# Binder mutations at a helical site on a MazG domain

A tyrosine stands midway along a long target helix, with isoleucines, a threonine and a glycine on the neighboring turns. That helix, a second helix and some nearby strands form the binding site on the NTP pyrophosphohydrolase MazG putative catalytic core domain-containing protein from Nostocaceae.

Target sequence: MTPVVKPSSWLEKGIQLKKVNNINLFKITDELSDRMQELVDKKTADSQTPEEEAELEAIGELVIIVTYINGMIANEARESNEPGNRDMGIDRN

The starting design is a 64-residue minibinder with four helices: KLLRVLMLAFRINKRLADIVEAGDDDKLIKELIESKEFKRVARVGKRLLEAAIGPEAAAELLNN

Structure prediction before any mutation:
Amino acid sequence: MTPVVKPSSWLEKGIQLKKVNNINLFKITDELSDRMQELVDKKTADSQTPEEEAELEAIGELVIIVTYINGMIANEARESNEPGNRDMGIDRN
Amino acid sequence: KLLRVLMLAFRINKRLADIVEAGDDDKLIKELIESKEFKRVARVGKRLLEAAIGPEAAAELLNN
Repeated sequence: MTPVVKPSSWLEKGIQLKKVNNINLFKITDELSDRMQELVDKKTADSQTPEEEAELEAIGELVIIVTYINGMIANEARESNEPGNRDMGIDRN
Repeated sequence: KLLRVLMLAFRINKRLADIVEAGDDDKLIKELIESKEFKRVARVGKRLLEAAIGPEAAAELLNN
């Protein structure tokens, strides 16, 4: 119900850890996606307030970081599934 | 040019989620991860993560 949401609030509501086919990814919720689009539209129309400008910047940094982390998670899962990658992963624990 | 990287990151996230939801095709994931688009976003994302929590913590997060 807040018209302007602080960046830390978007971490909890805008990013959800979801398990999809045995992979845990941080999914961008529709709420964050909609807010991001709204702020981008305002930026394009040159009608953002300073608070909205800061919010878009924070959302942008969050999404970019999440994208990097998700890519690393998916790549790690892929590497763990490659049989030719030497299953000498070695289990001499 | 934050906006341009942001929109690229958003597209990559949606594509990655779609690939995983469709049954996780390692080939498609590899192609996405090796793409120029992802590498550009990842470079920015790594810098942002390091700025937020420090290079040592960022490396630990991704190595563990």

All structures and binding outcomes here are computed predictions, and none has been measured. Each round mutates the baseline, the best design so far, and its mutations carry forward only if they are predicted to stabilize the complex.

## Round 1: Asp26Tyr, Leu48Tyr, Leu62Asn

Asp26Tyr, Leu48Tyr and Leu62Asn are predicted to leave stability about the same. Binder Tyr26 adds a hydrogen bond to target Asn81, while Tyr48 lies against target Glu61, Ile64 and Ile65 as the leucine does. Binder Asn62 hydrogen-bonds to target Tyr68 but gives up target Met72, so gains and losses may cancel.

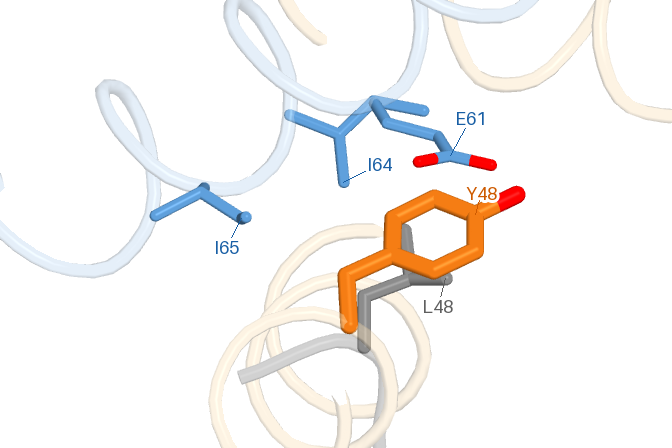
Leu48Tyr is shown with the old side chain in gray, the new one in orange, and target Glu61, Ile64 and Ile65 in blue. The close-ups each come from a single predicted structure, whose polar contacts are dashed; the description keeps to bonds found in a majority of the models.

## Round 2: Leu6Ala, Phe10Tyr

Leu6Ala and Phe10Tyr, both in binder helix 1, are predicted to stabilize the complex and enter the baseline. Binder Leu6 touches target Met36, Gly60 and Val63, whereas alanine sits against Gly60 and Ile64. Binder Tyr10 loses the phenylalanine's contact with target Met36 but forms a hydrogen bond to target Ser33. A closer fit of the small side chain or the new polar contact could be responsible.

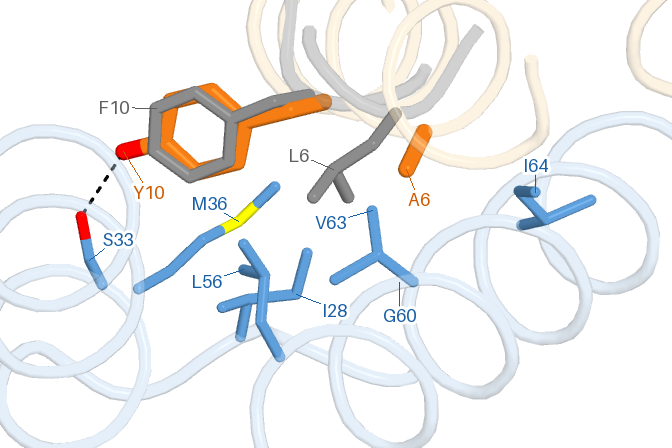
Leu6Ala and Phe10Tyr appear with target Ser33, Met36, Gly60, Val63 and Ile64.

## Round 3: Leu16His, Val41Ile

Together, Leu16His and Val41Ile are predicted to destabilize the complex. Binder Leu16 rests on target Asn70 and Ala74, but the more polar histidine finds no lasting partner. The binder shifts, and its Ala9 and Ile12 leave target Thr67. Binder Ile41 keeps the valine's contact with that threonine, making histidine the likelier cause.

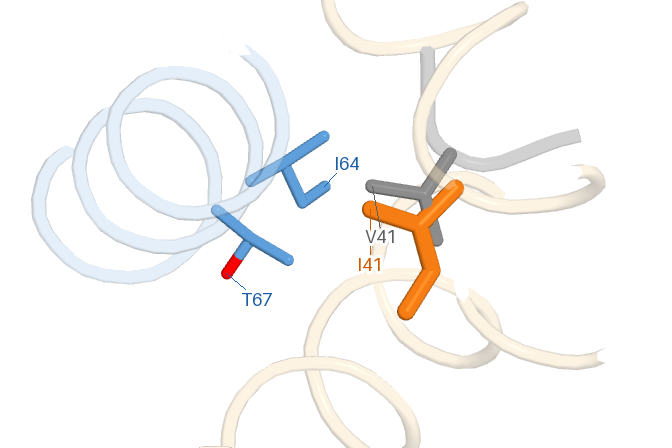
Val41Ile is drawn beside target Ile64 and Thr67.

## Round 4: Leu2Val, Ile12Gln, Phe38Val

The prediction for Leu2Val, Ile12Gln and Phe38Val is a destabilized complex. Binder Phe38, in helix 3, covers target Tyr68, Gly71 and Met72, while valine only grazes Thr67. Binder Val2 scarcely reaches target Glu61 and Ile64, and binder Gln12 loses target Thr67 as the binder moves. Each mutation removes nonpolar contact, so all may contribute.

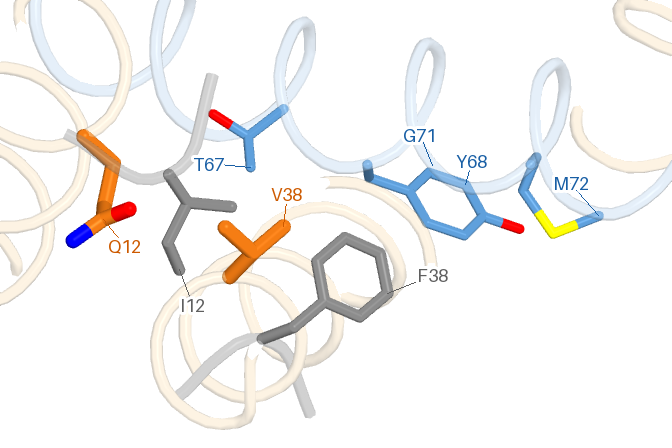
Phe38Val and Ile12Gln are shown with target Thr67, Tyr68, Gly71 and Met72.

## Round 5: Ile12Leu, Glu21Asp, Phe38Tyr

Ile12Leu, Glu21Asp and Phe38Tyr make little difference to predicted stability. Binder Tyr38 loses target Met72 but stays on Tyr68 and Gly71, adding a hydrogen bond to the Tyr68 backbone. Binder Leu12 loosens the contact with target Thr67, and binder Asp21 still meets target Val20. Keeping an aromatic ring at position 38 appears to preserve enough packing.

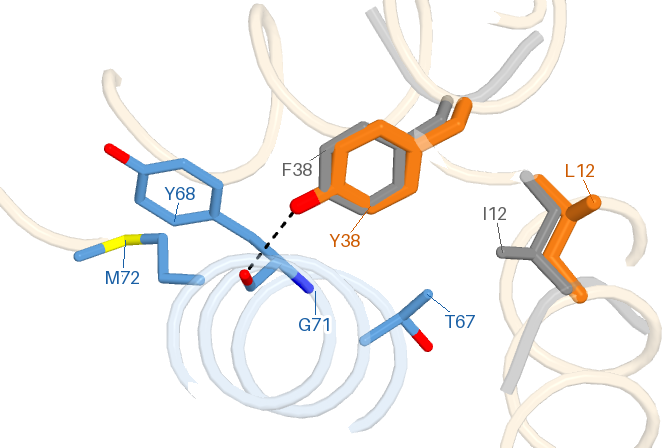
Phe38Tyr and Ile12Leu appear beside target Thr67, Tyr68, Gly71 and Met72.

## Round 6: Val5Thr, Val20Ile, Asp26Pro

Predicted stability holds steady with Val5Thr, Val20Ile and Asp26Pro. Each position keeps its packing partners: Thr5 meets target Ile64, Ile20 meets target Val20, Ile23 and Leu25, and Pro26 meets target Arg78. Threonine and isoleucine share valine's branched shape, which may explain why they fit.

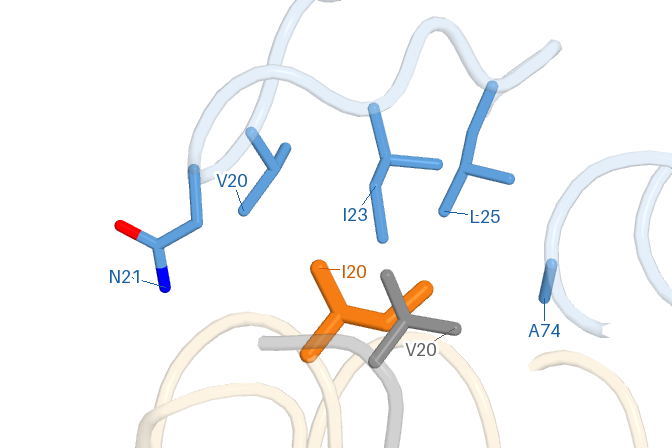
Binder mutation Val20Ile is drawn with target Val20, Asn21, Ile23 and Leu25.

## Round 7: Asp26Gln, Val41Ile

Asp26Gln and Val41Ile are predicted to be roughly neutral. Binder Gln26 stays on target Arg78 and removes a negative charge near target Glu82, without evident benefit. Binder Ile41 again keeps target Thr67, and its tolerance here points further toward Leu16His as the problem in round 3.

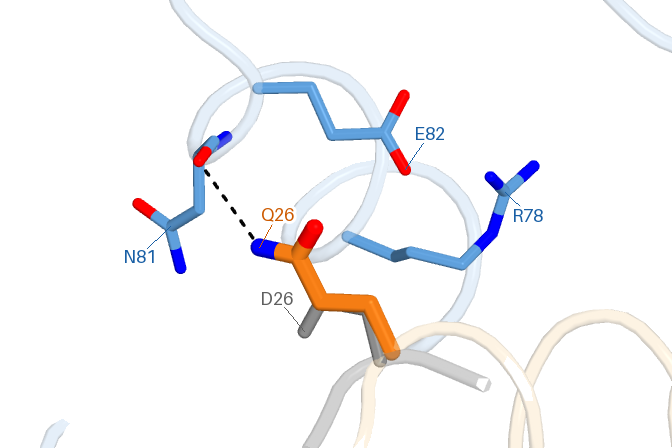
Asp26Gln is shown near target Arg78, Asn81 and Glu82.

## Round 8: Ala6Phe, Val41Thr

Ala6Phe with Val41Thr is predicted to destabilize the complex. Binder Phe6 adds target Met36 and Val63 to the alanine's contacts, yet binder Leu3 loses target Leu56 and binder Phe38 loses target Tyr68. The bulky ring may hold neighboring surfaces apart. Binder Thr41 still touches target Thr67, although its hydroxyl could be costly to bury.

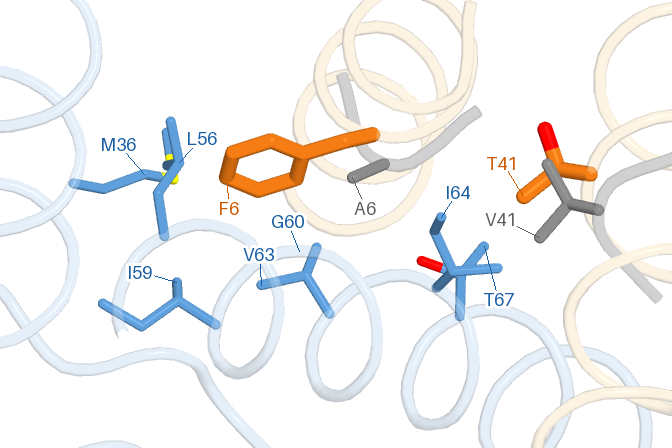
Ala6Phe and Val41Thr appear with target Met36, Leu56, Gly60, Val63, Ile64 and Thr67.

## Round 9: Val20Ile, Asp26Pro

No appreciable change in stability is predicted for Val20Ile and Asp26Pro. Binder Ile20 keeps the valine's strand contacts and its backbone hydrogen bond to target Asn21, and binder Pro26 remains on target Arg78. The match with round 6 suggests that Val5Thr also has little effect.

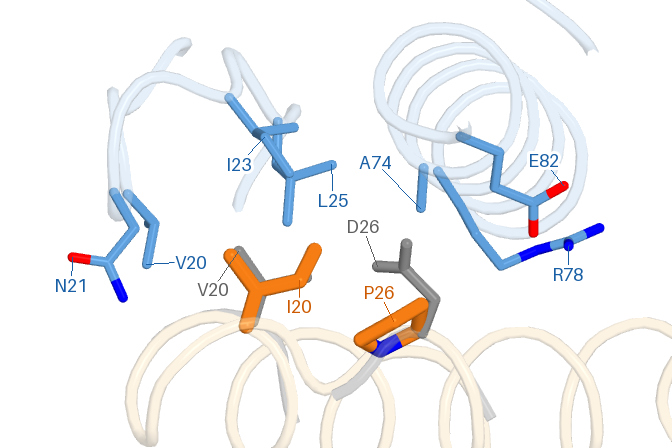
Val20Ile and Asp26Pro are drawn with target Val20, Asn21, Ile23, Leu25, Arg78 and Glu82.

## Round 10: Ala6Asp, Val20Ser

Ala6Asp and Val20Ser are expected to destabilize the complex. Binder Asp6 places a charge against nonpolar target Met36, Gly60 and Ile64, while binder Leu2 and Leu3 lose contacts nearby. Binder Ser20 keeps the backbone hydrogen bond but no longer reaches target Ile23 or Leu25. Stripping water from a carboxylate and losing hydrophobic packing are both plausible costs.

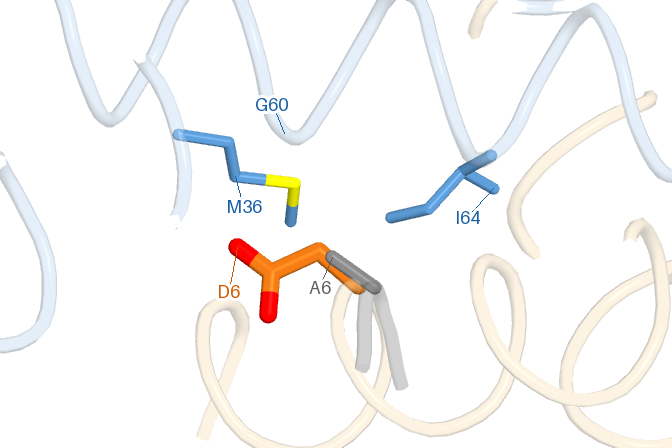
Ala6Asp is shown against target Met36, Gly60 and Ile64.

## Round 11: Ala22Lys, Leu62Ile

With Ala22Lys and Leu62Ile, the complex is predicted to be about as stable as before. Binder position 22 only brushes target Asn21 with either side chain. In helix 4, binder Ile62 retains target Tyr68 and Met72 and loses Ile69, a contact it can apparently spare.

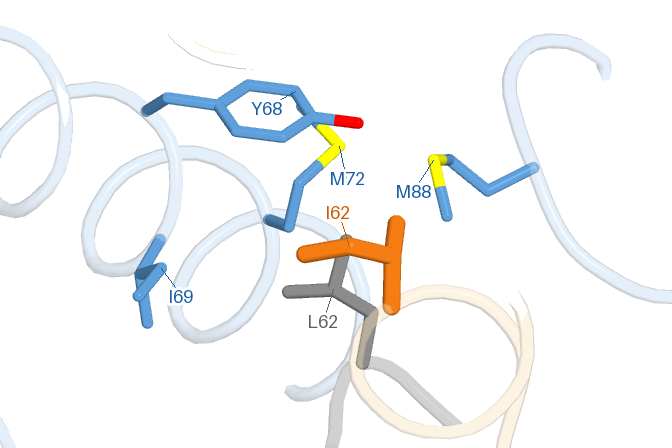
Leu62Ile appears with target Tyr68, Ile69 and Met72.

## Round 12: Leu16Ile, Ala17Phe, Asp24Phe

Leu16Ile, Ala17Phe and Asp24Phe are predicted to stabilize the complex, and all three carry forward. Where binder Ala17 hardly reaches target Val20, phenylalanine spreads across strand residues Val20, Leu25, Phe26 and Lys27. In the following binder loop, Phe24 replaces an unengaged aspartate and contacts target Ile23, Ala74, Ala77 and Arg78. Binder Ile16 keeps target Asn70 but loses Ala74. The surface buried by the rings probably explains the gain, although neither is tested alone.

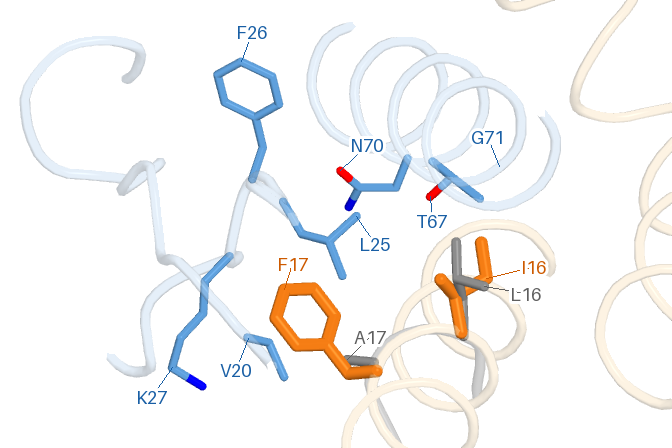
Leu16Ile and Ala17Phe are drawn with target Val20, Leu25, Phe26, Lys27 and Asn70.

## Round 13: Asn13Asp, Phe17Trp, Lys30His

Asn13Asp, Phe17Trp and Lys30His leave predicted stability essentially unchanged. Binder Asp13 loses target Ile28 but preserves the hydrogen bond to target Asn70. Binder Trp17 covers the same strand residues except target Phe26, and binder His30 takes the lysine's place on target Arg78. The strand surface seems to accept either aromatic side chain.

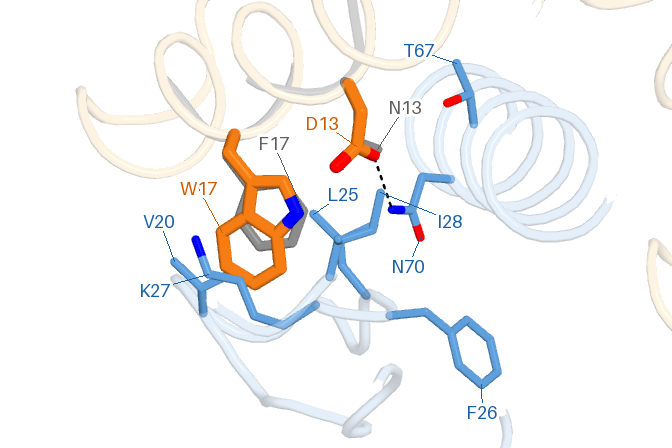
Phe17Trp and Asn13Asp are shown with target Val20, Leu25, Phe26, Lys27, Ile28, Thr67 and Asn70.

## Round 14: Phe38Gln, Val41Glu

Phe38Gln and Val41Glu are predicted to destabilize the complex severely. Binder position 38 loses target Tyr68, Gly71 and Met72, and position 41 loses target Thr67. The binder shifts, bringing its Leu48 onto target Thr67 and Tyr68. Side chains that favor water seem unable to replace this hydrophobic patch on helix 3.

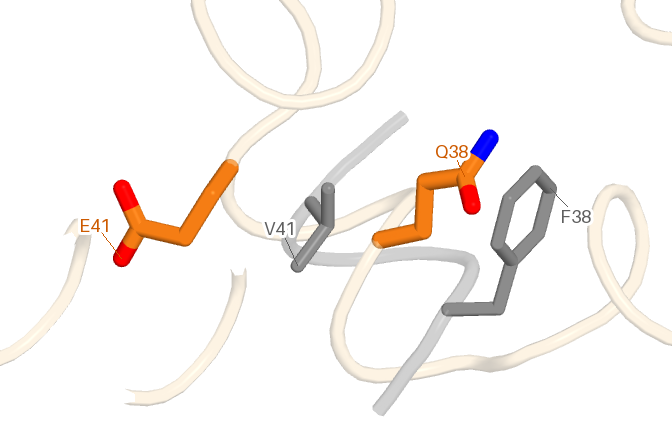
Phe38Gln and Val41Glu are shown with the old binder laid onto the new pose and no target residue near enough to draw.

## Round 15: Ala22Ser, Ile33Thr

The predicted effect of Ala22Ser and Ile33Thr is negligible. Binder position 22 has no consistent partner before or after. In helix 2, binder Thr33 gives up the isoleucine's contact with target Gly71 and gains a hydrogen bond to target Asn75, possibly an even trade.

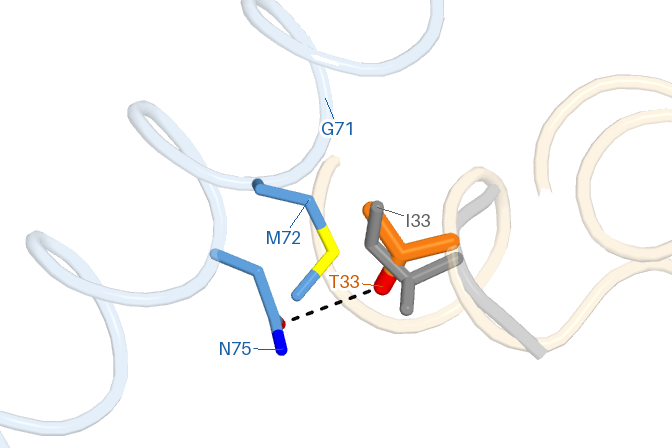
Ile33Thr appears beside target Gly71, Met72 and Asn75.

## Round 16: Val41Tyr, Leu49Val

Strong destabilization of the complex is predicted for Val41Tyr and Leu49Val. Binder Tyr41 reaches beyond target Thr67 to hydrogen-bond with the backbone of Ile64 and Tyr68, but the shorter binder Val49 loses target Ile65 and Ile69. Binder Phe38 also leaves target Gly71, and binder Leu61 and Leu62 leave target Ile69. Crowding at one position and a gap at the other may outweigh the new bonds.

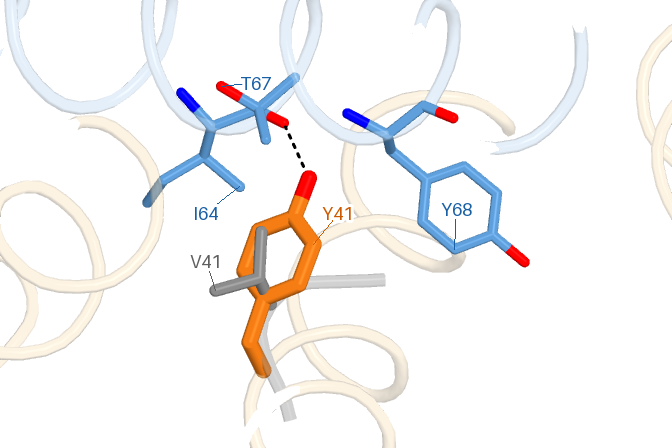
Val41Tyr is drawn with target Ile64, Thr67 and Tyr68.

## Round 17: Asp26Pro, Ile33Thr

Asp26Pro and Ile33Thr are predicted neither to stabilize nor to destabilize the complex noticeably. Binder Pro26 keeps target Arg78 but lacks the hydrogen bond that aspartate makes to target Asn81 in this baseline. Binder Thr33 again exchanges packing against target Gly71 for a hydrogen bond to Asn75, consistent with round 15.

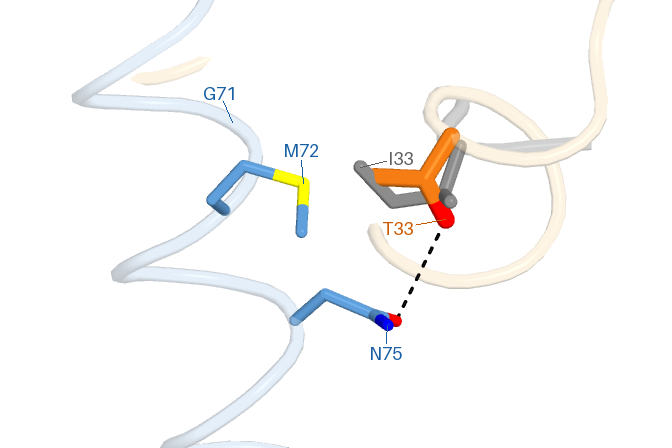
Ile33Thr is shown with target Gly71, Met72 and Asn75.

## Round 18: Lys1Ser, Asp26His

Lys1Ser and Asp26His are predicted to stabilize the complex and join the baseline. Binder His26 loses the aspartate's hydrogen bond but lies against target Arg78, Asn81 and Pro83, where the long helix gives way to a loop. This wider packing is a likelier explanation than charge removal, since variants with tyrosine, proline or glutamine here show no gain. Binder position 1 has no lasting target contact, though an indirect contribution remains possible.

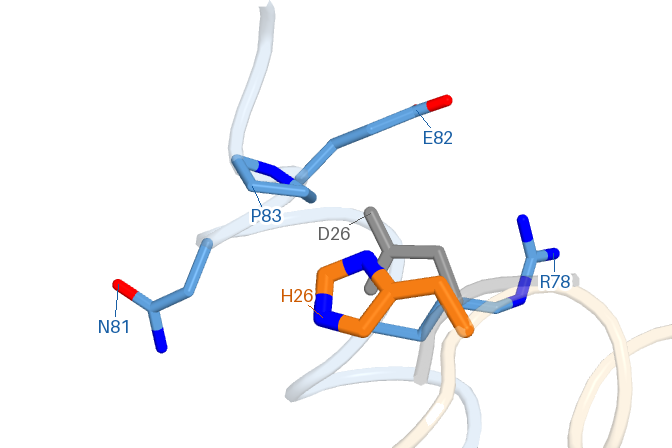
Asp26His appears with target Arg78, Asn81, Glu82 and Pro83.

## Round 19: Glu21Val, Lys30Trp

Glu21Val and Lys30Trp yield about the same predicted stability as the baseline. Binder Val21 still touches target Val20, and binder Trp30 still touches target Arg78. Neither finds a new partner, which may be why the added hydrophobicity brings no benefit.

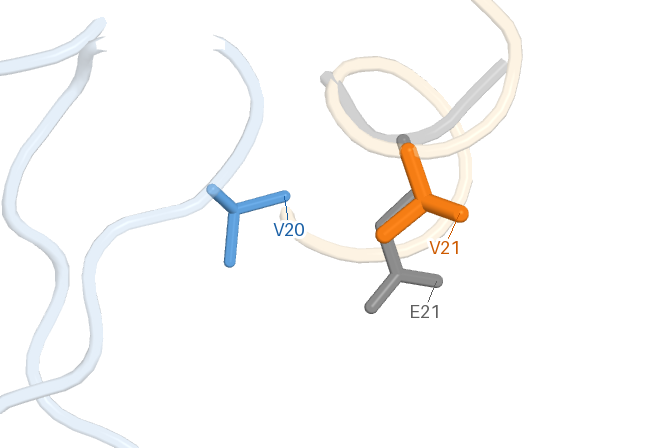
Glu21Val is drawn beside target Val20.

## The final design

The best design is the round 18 baseline, which carries Lys1Ser, Leu6Ala, Phe10Tyr, Leu16Ile, Ala17Phe, Asp24Phe and Asp26His. Its complex is predicted to be far more stable than that of the starting design, and its interface is modelled with confidence.

Final sequence: SLLRVAMLAYRINKRIFDIVEAGFDHKLIKELIESKEFKRVARVGKRLLEAAIGPEAAAELLNN

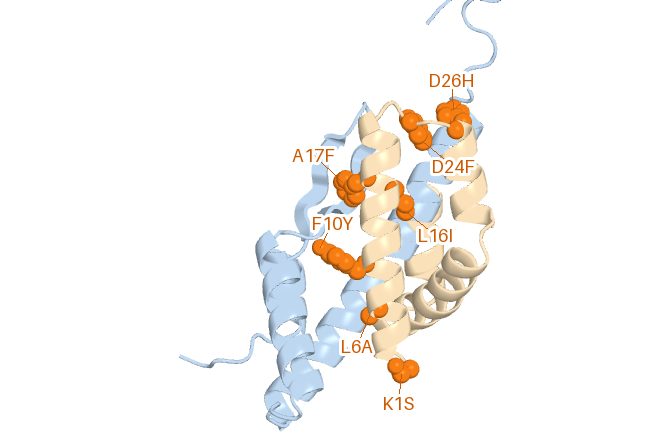
The final complex is shown with the target in pale blue, the binder in pale orange and side chains that differ from the start as orange spheres.

## What this target wants from a binder

The predictions favor a largely hydrophobic binder face along the target helix from Gly60 to Arg78, although the preferences at single positions are inferred from grouped mutations. At its center, they favor phenylalanine or tyrosine at binder position 38, over target Tyr68 and Gly71, and valine or isoleucine at 41, against target Thr67. Leucine at binder position 49 extends this patch to target Ile65 and Ile69.

On binder helix 1, the favored combination is a small alanine at 6, a tyrosine at 10 that hydrogen-bonds to target Ser33, aliphatic residues at 12 and 16, and a hydrogen-bond partner for target Asn70 at 13. Further predicted gains accompany rings that widen the interface: an aromatic at 17 over the target strands, phenylalanine at 24 between strand and helix, and histidine at 26 near target Pro83. Binder positions 21, 22 and 30 appear permissive.

The predictions disfavor designs with bulk or charge at binder position 6, polar replacements for the hydrophobic residues at 12, 16, 20 or 41, loss of the ring at 38, or a large ring at 41 combined with a shorter side chain at 49. Extra hydrogen bonds do not appear to compensate for disrupted packing along the central helix.